Engineer: The target is a TIGR03668 family PPOX class F420-dependent oxidoreductase from Actinomycetes.

Target sequence: MPEHGRAGSRSVGDGNYSVHRRVTPEQTRQRFADARVARLATADADGRPHLVPMVFALAGDTIYSAVDAKPKRSSSLRRLANIAANPRVAVLVDHYDDDWEALWWVRADGSGRILDADEPESGDAIARLVARYSPYRARPPQGPVVAIDVARWSSWSAAGV

Starting minibinder: SKEERNRELIAEYNKLKAKEAVAEKEFLKEYAIAEKAAKKSKDGLPPFKEYDAMDKAWGKFTKFLVKAIAVEGEYKRLNR

Structure prediction before any mutation:
Amino acid sequence: MPEHGRAGSRSVGDGNYSVHRRVTPEQTRQRFADARVARLATADADGRPHLVPMVFALAGDTIYSAVDAKPKRSSSLRRLANIAANPRVAVLVDHYDDDWEALWWVRADGSGRILDADEPESGDAIARLVARYSPYRARPPQGPVVAIDVARWSSWSAAGV
Amino acid sequence: SKEERNRELIAEYNKLKAKEAVAEKEFLKEYAIAEKAAKKSKDGLPPFKEYDAMDKAWGKFTKFLVKAIAVEGEYKRLNR
């Protein structure tokens, strides 16, 4: 994916009437919120990276994802272990199109928490996930839930900002 | 004392790991039951009873796993 797009606003001279296209913080969160799959990056205590897809729901600046039950060494256990040992996480959503002027990505950098099933926040997160994904409506997850408190939103688009 | 706290953390870690091992075996048992029941169902999903038992066991297992890691982290921070 090319990274030739400009980050942030353009500097313009005095009296310049050029219009800068800017993605607002709310538009950035909305692009993220509308995505169906994100990529979650975690690391163990030694910084060894792990990257997996996840379905999620965004509420304000908190990203929620349920950790599905799996019986073998799996991405479910690895992300729990990593977050428990190292709460630093990043989450990426991107859009690919053969028209490279339509490319964009949004990254959330933040801190992961693991919610117990009996916490009210866990119940709210599950309700949001059930609303977004029909497999979860059929068999609602009960936890654990990963909550990611976003500290920084970053974005890029080929068309601007 | 630091030495007294270390002994407490080690004891708690071992207790949590023992509970984790038991809970993992219980989860694997419930997962296998749910998977077998799902193969017999019309929609390929485990019936609610087997699903709930499996999901509850998963929650217990992962709770002990996470707690043990937190205790290990505290020990490492105390002893750098």

Analyst: All structures and binding outcomes here are model predictions, not laboratory measurements.

Engineer: The first mutant changes the binder's F to Q at position 48 and T to V at position 62, both in helix 2. F48 rests against target R139, and T62 against target L80 and P144. How does it rank?

Analyst: Far worse than the start, with no reliable binding pose. Losing either the aromatic ring or the threonine hydroxyl could be responsible.

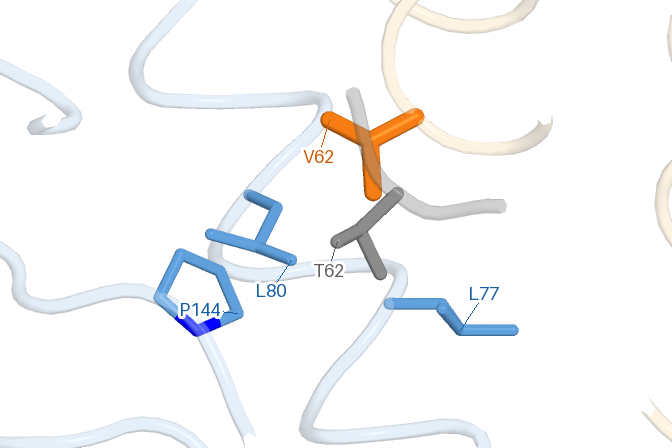
T to V at position 62, with the old side chain gray, the new one orange, and target L77, L80 and P144 blue. The close-ups each come from a single predicted structure, whose polar contacts are dashed; the discussion ignores those that don't recur across predictions.

Engineer: What about F to Y at position 48 alone, at that same contact with target R139?

Analyst: Computed binding goes down sharply, and the binder's placement becomes uncertain. Only a hydroxyl is added, so this site may tolerate polar groups poorly.

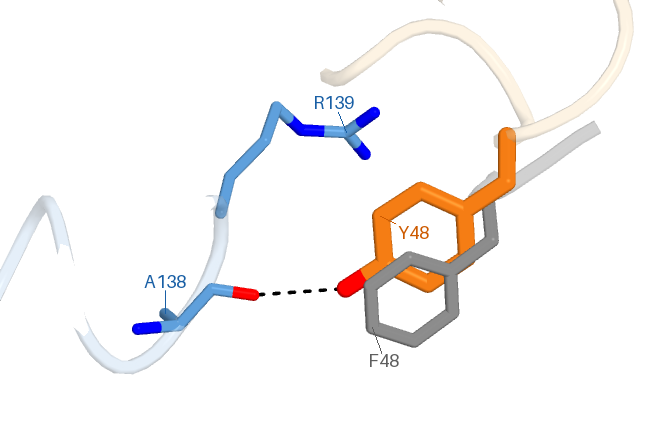
F to Y at position 48, beside target A138 and R139.

Engineer: Next are Y to I at position 31 and Y to F at position 51. Y31, in helix 1, touches target P71. Y51, in helix 2, lies against target R139 and P140 and hydrogen-bonds to their backbone.

Analyst: The pair comes out far behind, without a dependable pose. Phenylalanine cannot make those hydrogen bonds, though losing the ring at 31 may also matter.

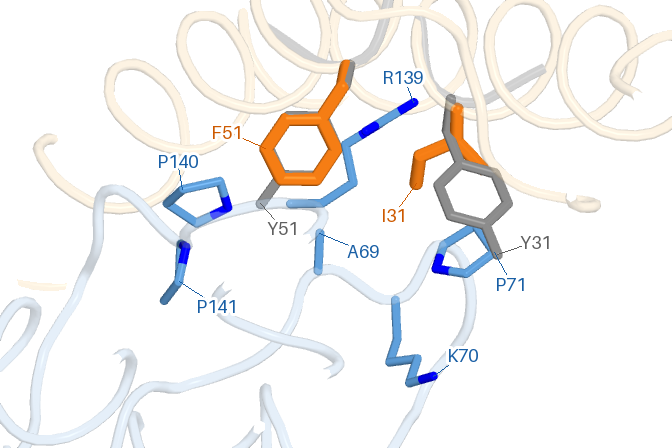
Y to I at position 31 and Y to F at position 51, overlaid on the earlier pose near target P71, R139 and P140.

Engineer: And F to Q at position 48 with F to T at position 61? These helix 2 rings contact target R139 and L77, respectively.

Analyst: Predicted affinity is much lower, and no convincing complex emerges. Two smaller, polar replacements probably remove too much nonpolar surface.

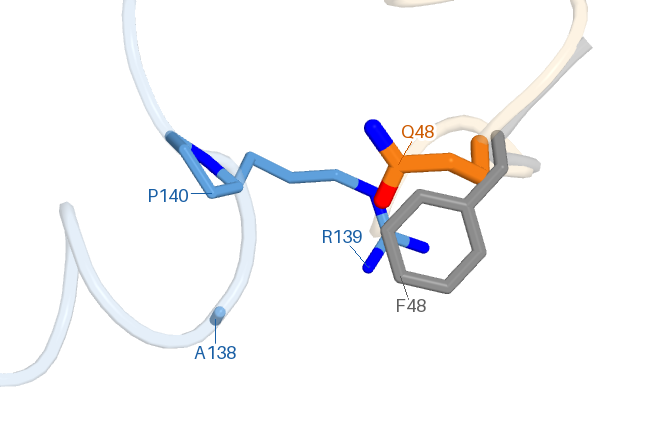
F to Q at position 48, overlaid on the earlier pose near target A138, R139 and P140.

Engineer: Take F to V at position 61 and T to L at position 62. Together, the original residues cover target L77, L80 and P144.

Analyst: That ranks far worse, with the pose unresolved. Both replacements are hydrophobic, so shape may matter as well as greasiness.

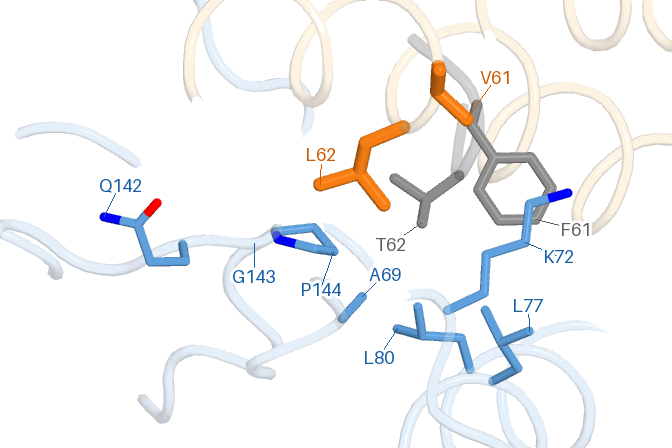
F to V at position 61 and T to L at position 62, near target L77, L80 and P144.

Engineer: How about D to N at position 43 and V to S at position 66? D43, in the binder's loop, grazes target R139, while V66 in helix 2 meets target I114.

Analyst: The combination is predicted to be very harmful and gives no trustworthy pose. Serine is plausibly a poor partner for isoleucine, but its effect isn't isolated.

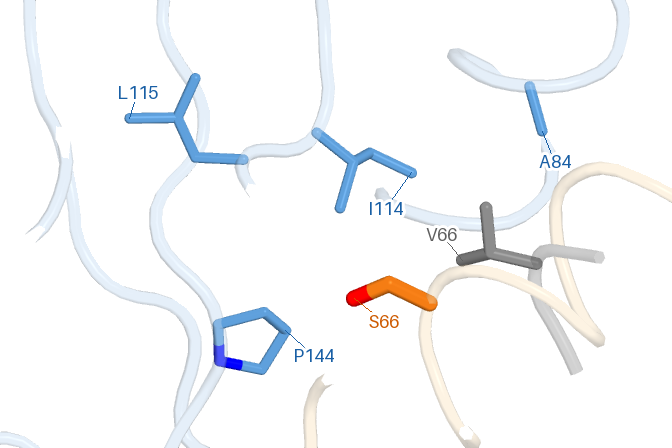
V to S at position 66, near target A84, I114 and P144.

Engineer: Now D to N at position 52, where the binder hydrogen-bonds to target Q142, plus F to D at position 61, which leans on target L77.

Analyst: Computed binding drops steeply. Binder N52 only brushes Q142, and D61 has no stable contact. Binder Y51 and I69 also lose their packing with target P140 and A85, respectively. A charge beside leucine and the lost hydrogen bond could both contribute.

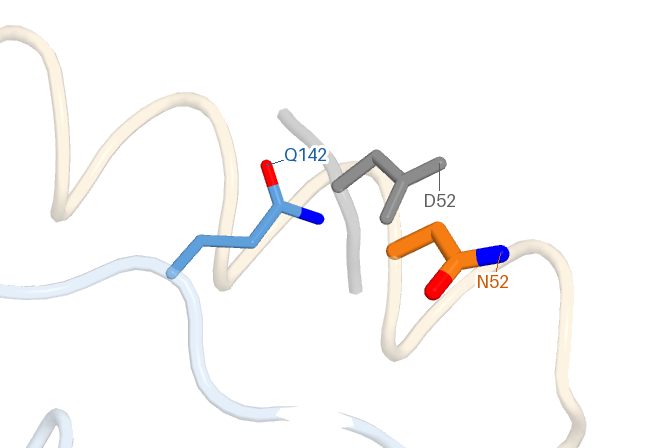
D to N at position 52, beside target Q142.

Engineer: What of T to L at position 62 with I to S at position 69? T62 meets target L80 and P144, while I69, further along helix 2, spans target A81, A84 and A85.

Analyst: It falls far behind. Binder L62 keeps both partners, but S69 reaches only A81. New contacts appear, including a salt bridge from binder K76 to target D46, while binder Y51 and D55 lose hydrogen bonds to the target backbone at R139 and Q142. The losses seem to outweigh the gains.

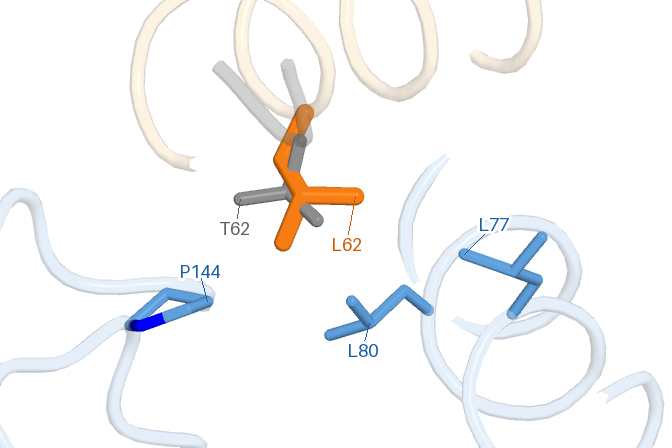
T to L at position 62, near target L77, L80 and P144.

Engineer: Suppose T to L at position 62 comes with D to H at position 55. Binder D55 touches target Q142 and hydrogen-bonds to its backbone.

Analyst: Predicted affinity is far lower, with no clear placement. Histidine may fit poorly there, but every mutant containing L62 fares badly, so the cause is ambiguous.

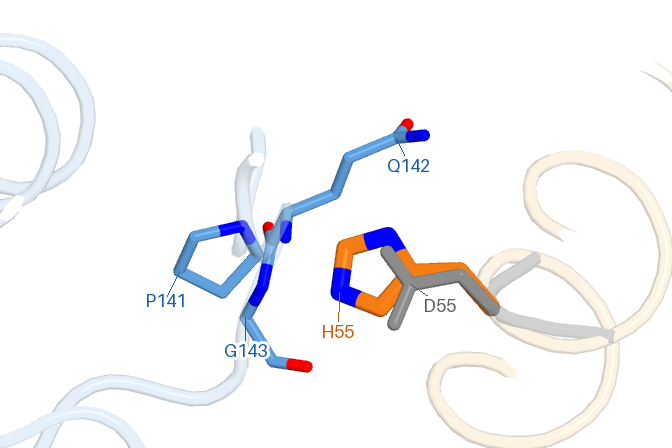
D to H at position 55, overlaid on the earlier pose near target P141, Q142 and G143.

Engineer: What does W to V at position 58 do? This helix 2 tryptophan contacts target D68, A69, S76, L77 and P144, and hydrogen-bonds to the backbone of target V67.

Analyst: It ranks far worse and leaves the pose in doubt. The likely reason is that valine supplies neither the broad ring surface nor its hydrogen-bond donor.

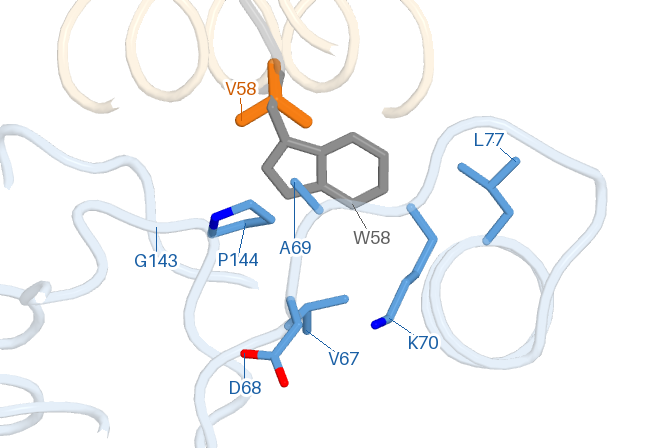
W to V at position 58, overlaid on the earlier pose near target V67, D68, A69, L77 and P144.

Engineer: And T to Y at position 62 alone, against target L80 and P144?

Analyst: Computed binding goes down a long way, with no credible pose. The ring may crowd the site. Valine and leucine appear only in pairs, so exactly what favors threonine remains unclear.

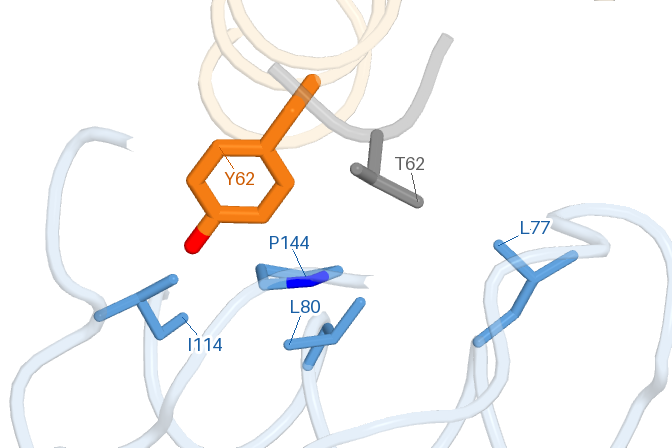
T to Y at position 62, near target L77, L80, I114 and P144.

Engineer: In helix 1 there is F to M at position 27, where the ring lies across target A69, K70 and P71.

Analyst: That is predicted to be strongly harmful, so the start remains the current lead. The pose is uncertain, but flexible methionine may be a poor substitute for a flat ring against this loop.

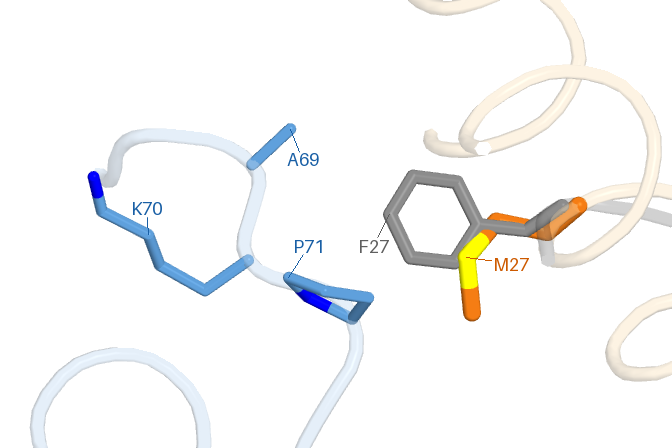
F to M at position 27, overlaid on the earlier pose near target A69, K70 and P71.

Engineer: Consider P to Q at position 46 and I to A at position 69. The backbone of loop residue P46 hydrogen-bonds to target R139, and I69 covers target A81, A84 and A85.

Analyst: This ranks better and becomes the current lead. Binder Q46 has no lasting contact, and binder A69 touches only target A81. The pose shifts, giving binder E20 and E24 salt bridges to target R73, though also bringing binder K17 near that positive charge. Binder Y51 loses some contacts, and D52 loses its bond to target Q142. The shift may explain the gain, but neither mutation can be credited alone.

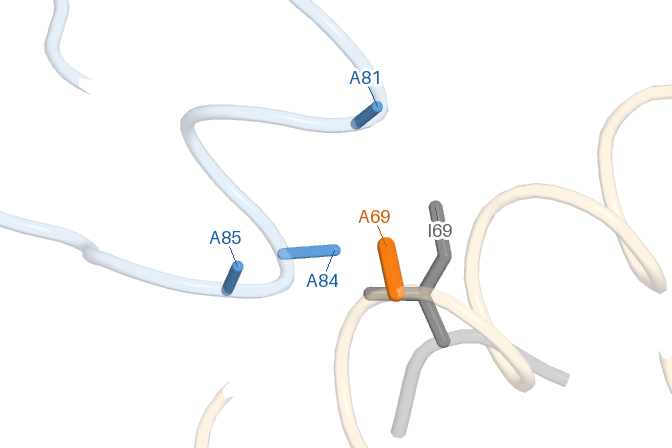
I to A at position 69, facing target A81, A84 and A85.

Engineer: On that lead, what about D to Q at position 55? D55 now touches target Q142 and forms a salt bridge with target R139.

Analyst: Computed binding goes up, and the mutation is kept. Binder Q55 gives up the salt bridge but hydrogen-bonds to the backbone of Q142. Binder Y51 again bonds to the backbone of target R139 and P140 and rests on P140. A longer, neutral amide, able to donate hydrogen bonds, probably suits this exposed backbone better.

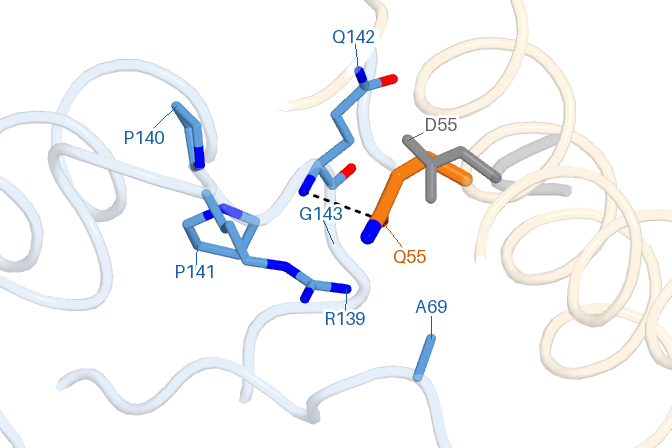
D to Q at position 55, near target R139, P140 and Q142.

Engineer: Next come E to I at position 20 and F to Y at position 61. E20, in helix 1, pairs with target R73, and F61 touches target L77.

Analyst: The ranking is about the same, so the current lead stays. Binder Y61 still meets L77, while I20 has no steady partner. Binder K17 is no longer close to R73, which might offset the lost salt bridge.

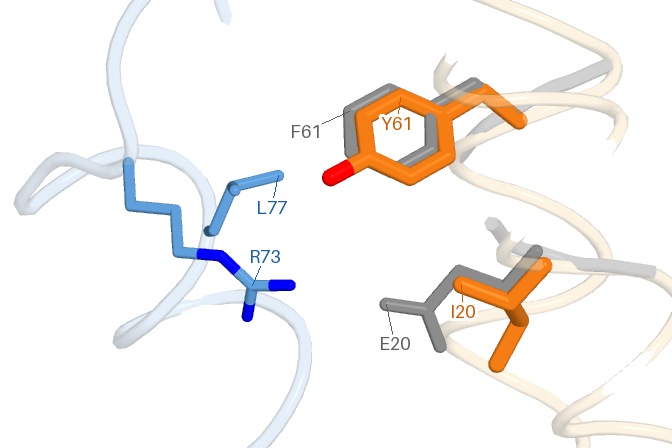
E to I at position 20 and F to Y at position 61, with target R73 and L77.

Engineer: What about E to R at position 20, from that same salt bridge, with L to F at position 65? L65, in helix 2, contacts target L77 and A81.

Analyst: Together they are predicted to be harmless, but neither is carried forward. Binder F65 additionally reaches target L80, while R20 puts a positive charge near target R73. Binder W58 loses a backbone bond to target G143, and binder V66 leaves target A84. Gains and losses may cancel.

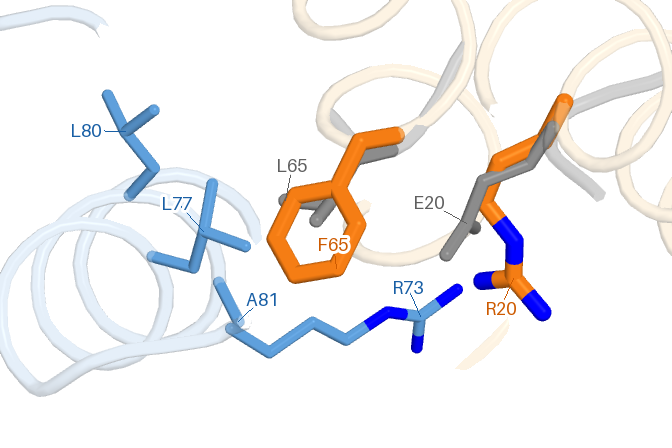
E to R at position 20 and L to F at position 65, with target R73, L77, L80 and A81.

Engineer: And L to F at position 65 with Q to P at position 46? Binder Q46 only skims target R139.

Analyst: That comes out ahead in the prediction and becomes the current lead. Binder F65 covers target L77, L80 and A81. P46 restores its backbone hydrogen bond to target R139, and binder L45 and F48 settle against that arginine. Proline may stiffen the loop while phenylalanine fills the hydrophobic patch, though their shares aren't separated.

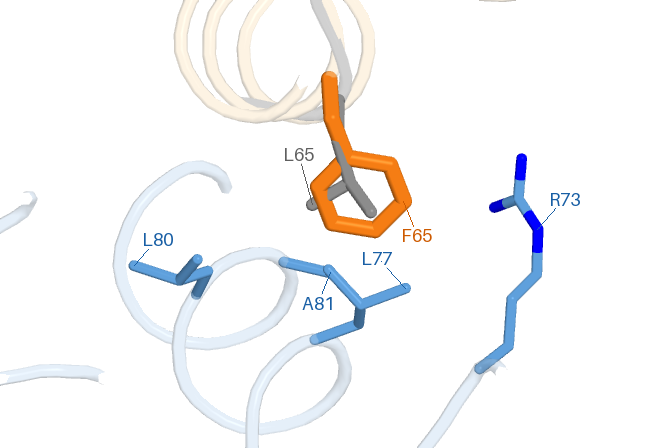
L to F at position 65, near target R73, L77, L80 and A81.

Engineer: How do Y to F at position 31 and D to N at position 43 fare? Y31 sits on target P71, and D43 hardly reaches target R139.

Analyst: Predicted affinity is essentially unchanged, and the lead stands. Both contacts persist, suggesting that this hydroxyl and this charge are dispensable here.

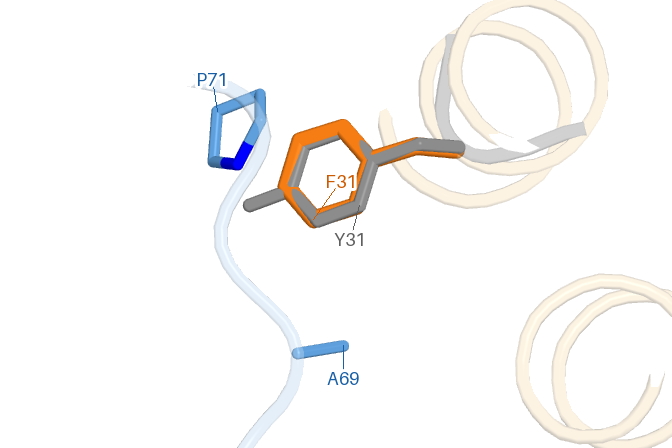
Y to F at position 31, beside target A69 and P71.

Engineer: Which design ranks best overall?

Analyst: The one with D to Q at position 55, L to F at position 65 and I to A at position 69, with proline back at 46. It ranks far better than the start, and its interface is confidently predicted.

Its sequence: SKEERNRELIAEYNKLKAKEAVAEKEFLKEYAIAEKAAKKSKDGLPPFKEYDAMQKAWGKFTKFFVKAAAVEGEYKRLNR

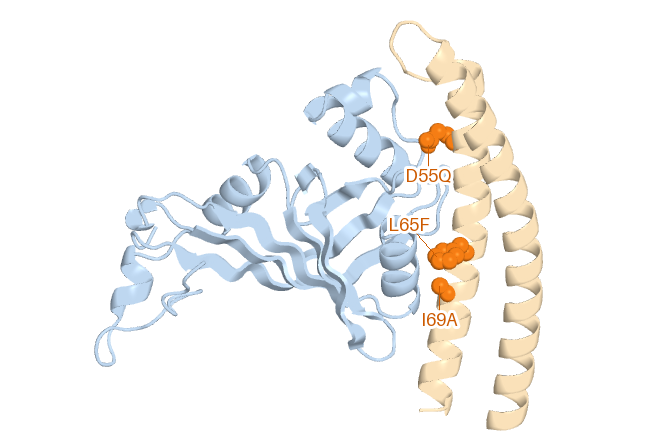
The final complex, with the target pale blue, the binder pale orange and side chains that differ from the start as orange spheres.

Engineer: What does this target want from a binder?

Analyst: The predictions favor specific aromatics against the target's loops: W58 beside target V67 to A69, F27 on target A69 to P71, and F48 on target R139. These and T62 have the clearest support, since a single substitution at each ranks far worse. At binder position 55, glutamine is favored over aspartate for reaching the target backbone.

With less certainty, paired mutations favor binder P46 and a hydrogen-bonding Y51 beside target R139, aromatics at 61 and 65 over target L77, a nonpolar V66 and a small alanine at 69. Binder glutamates at 20 and 24 complement target R73, although position 20 appears tolerant.

The changes to avoid, by these predictions, are shrinking W58, removing the ring at 27, adding polarity at 48 and putting bulk at 62.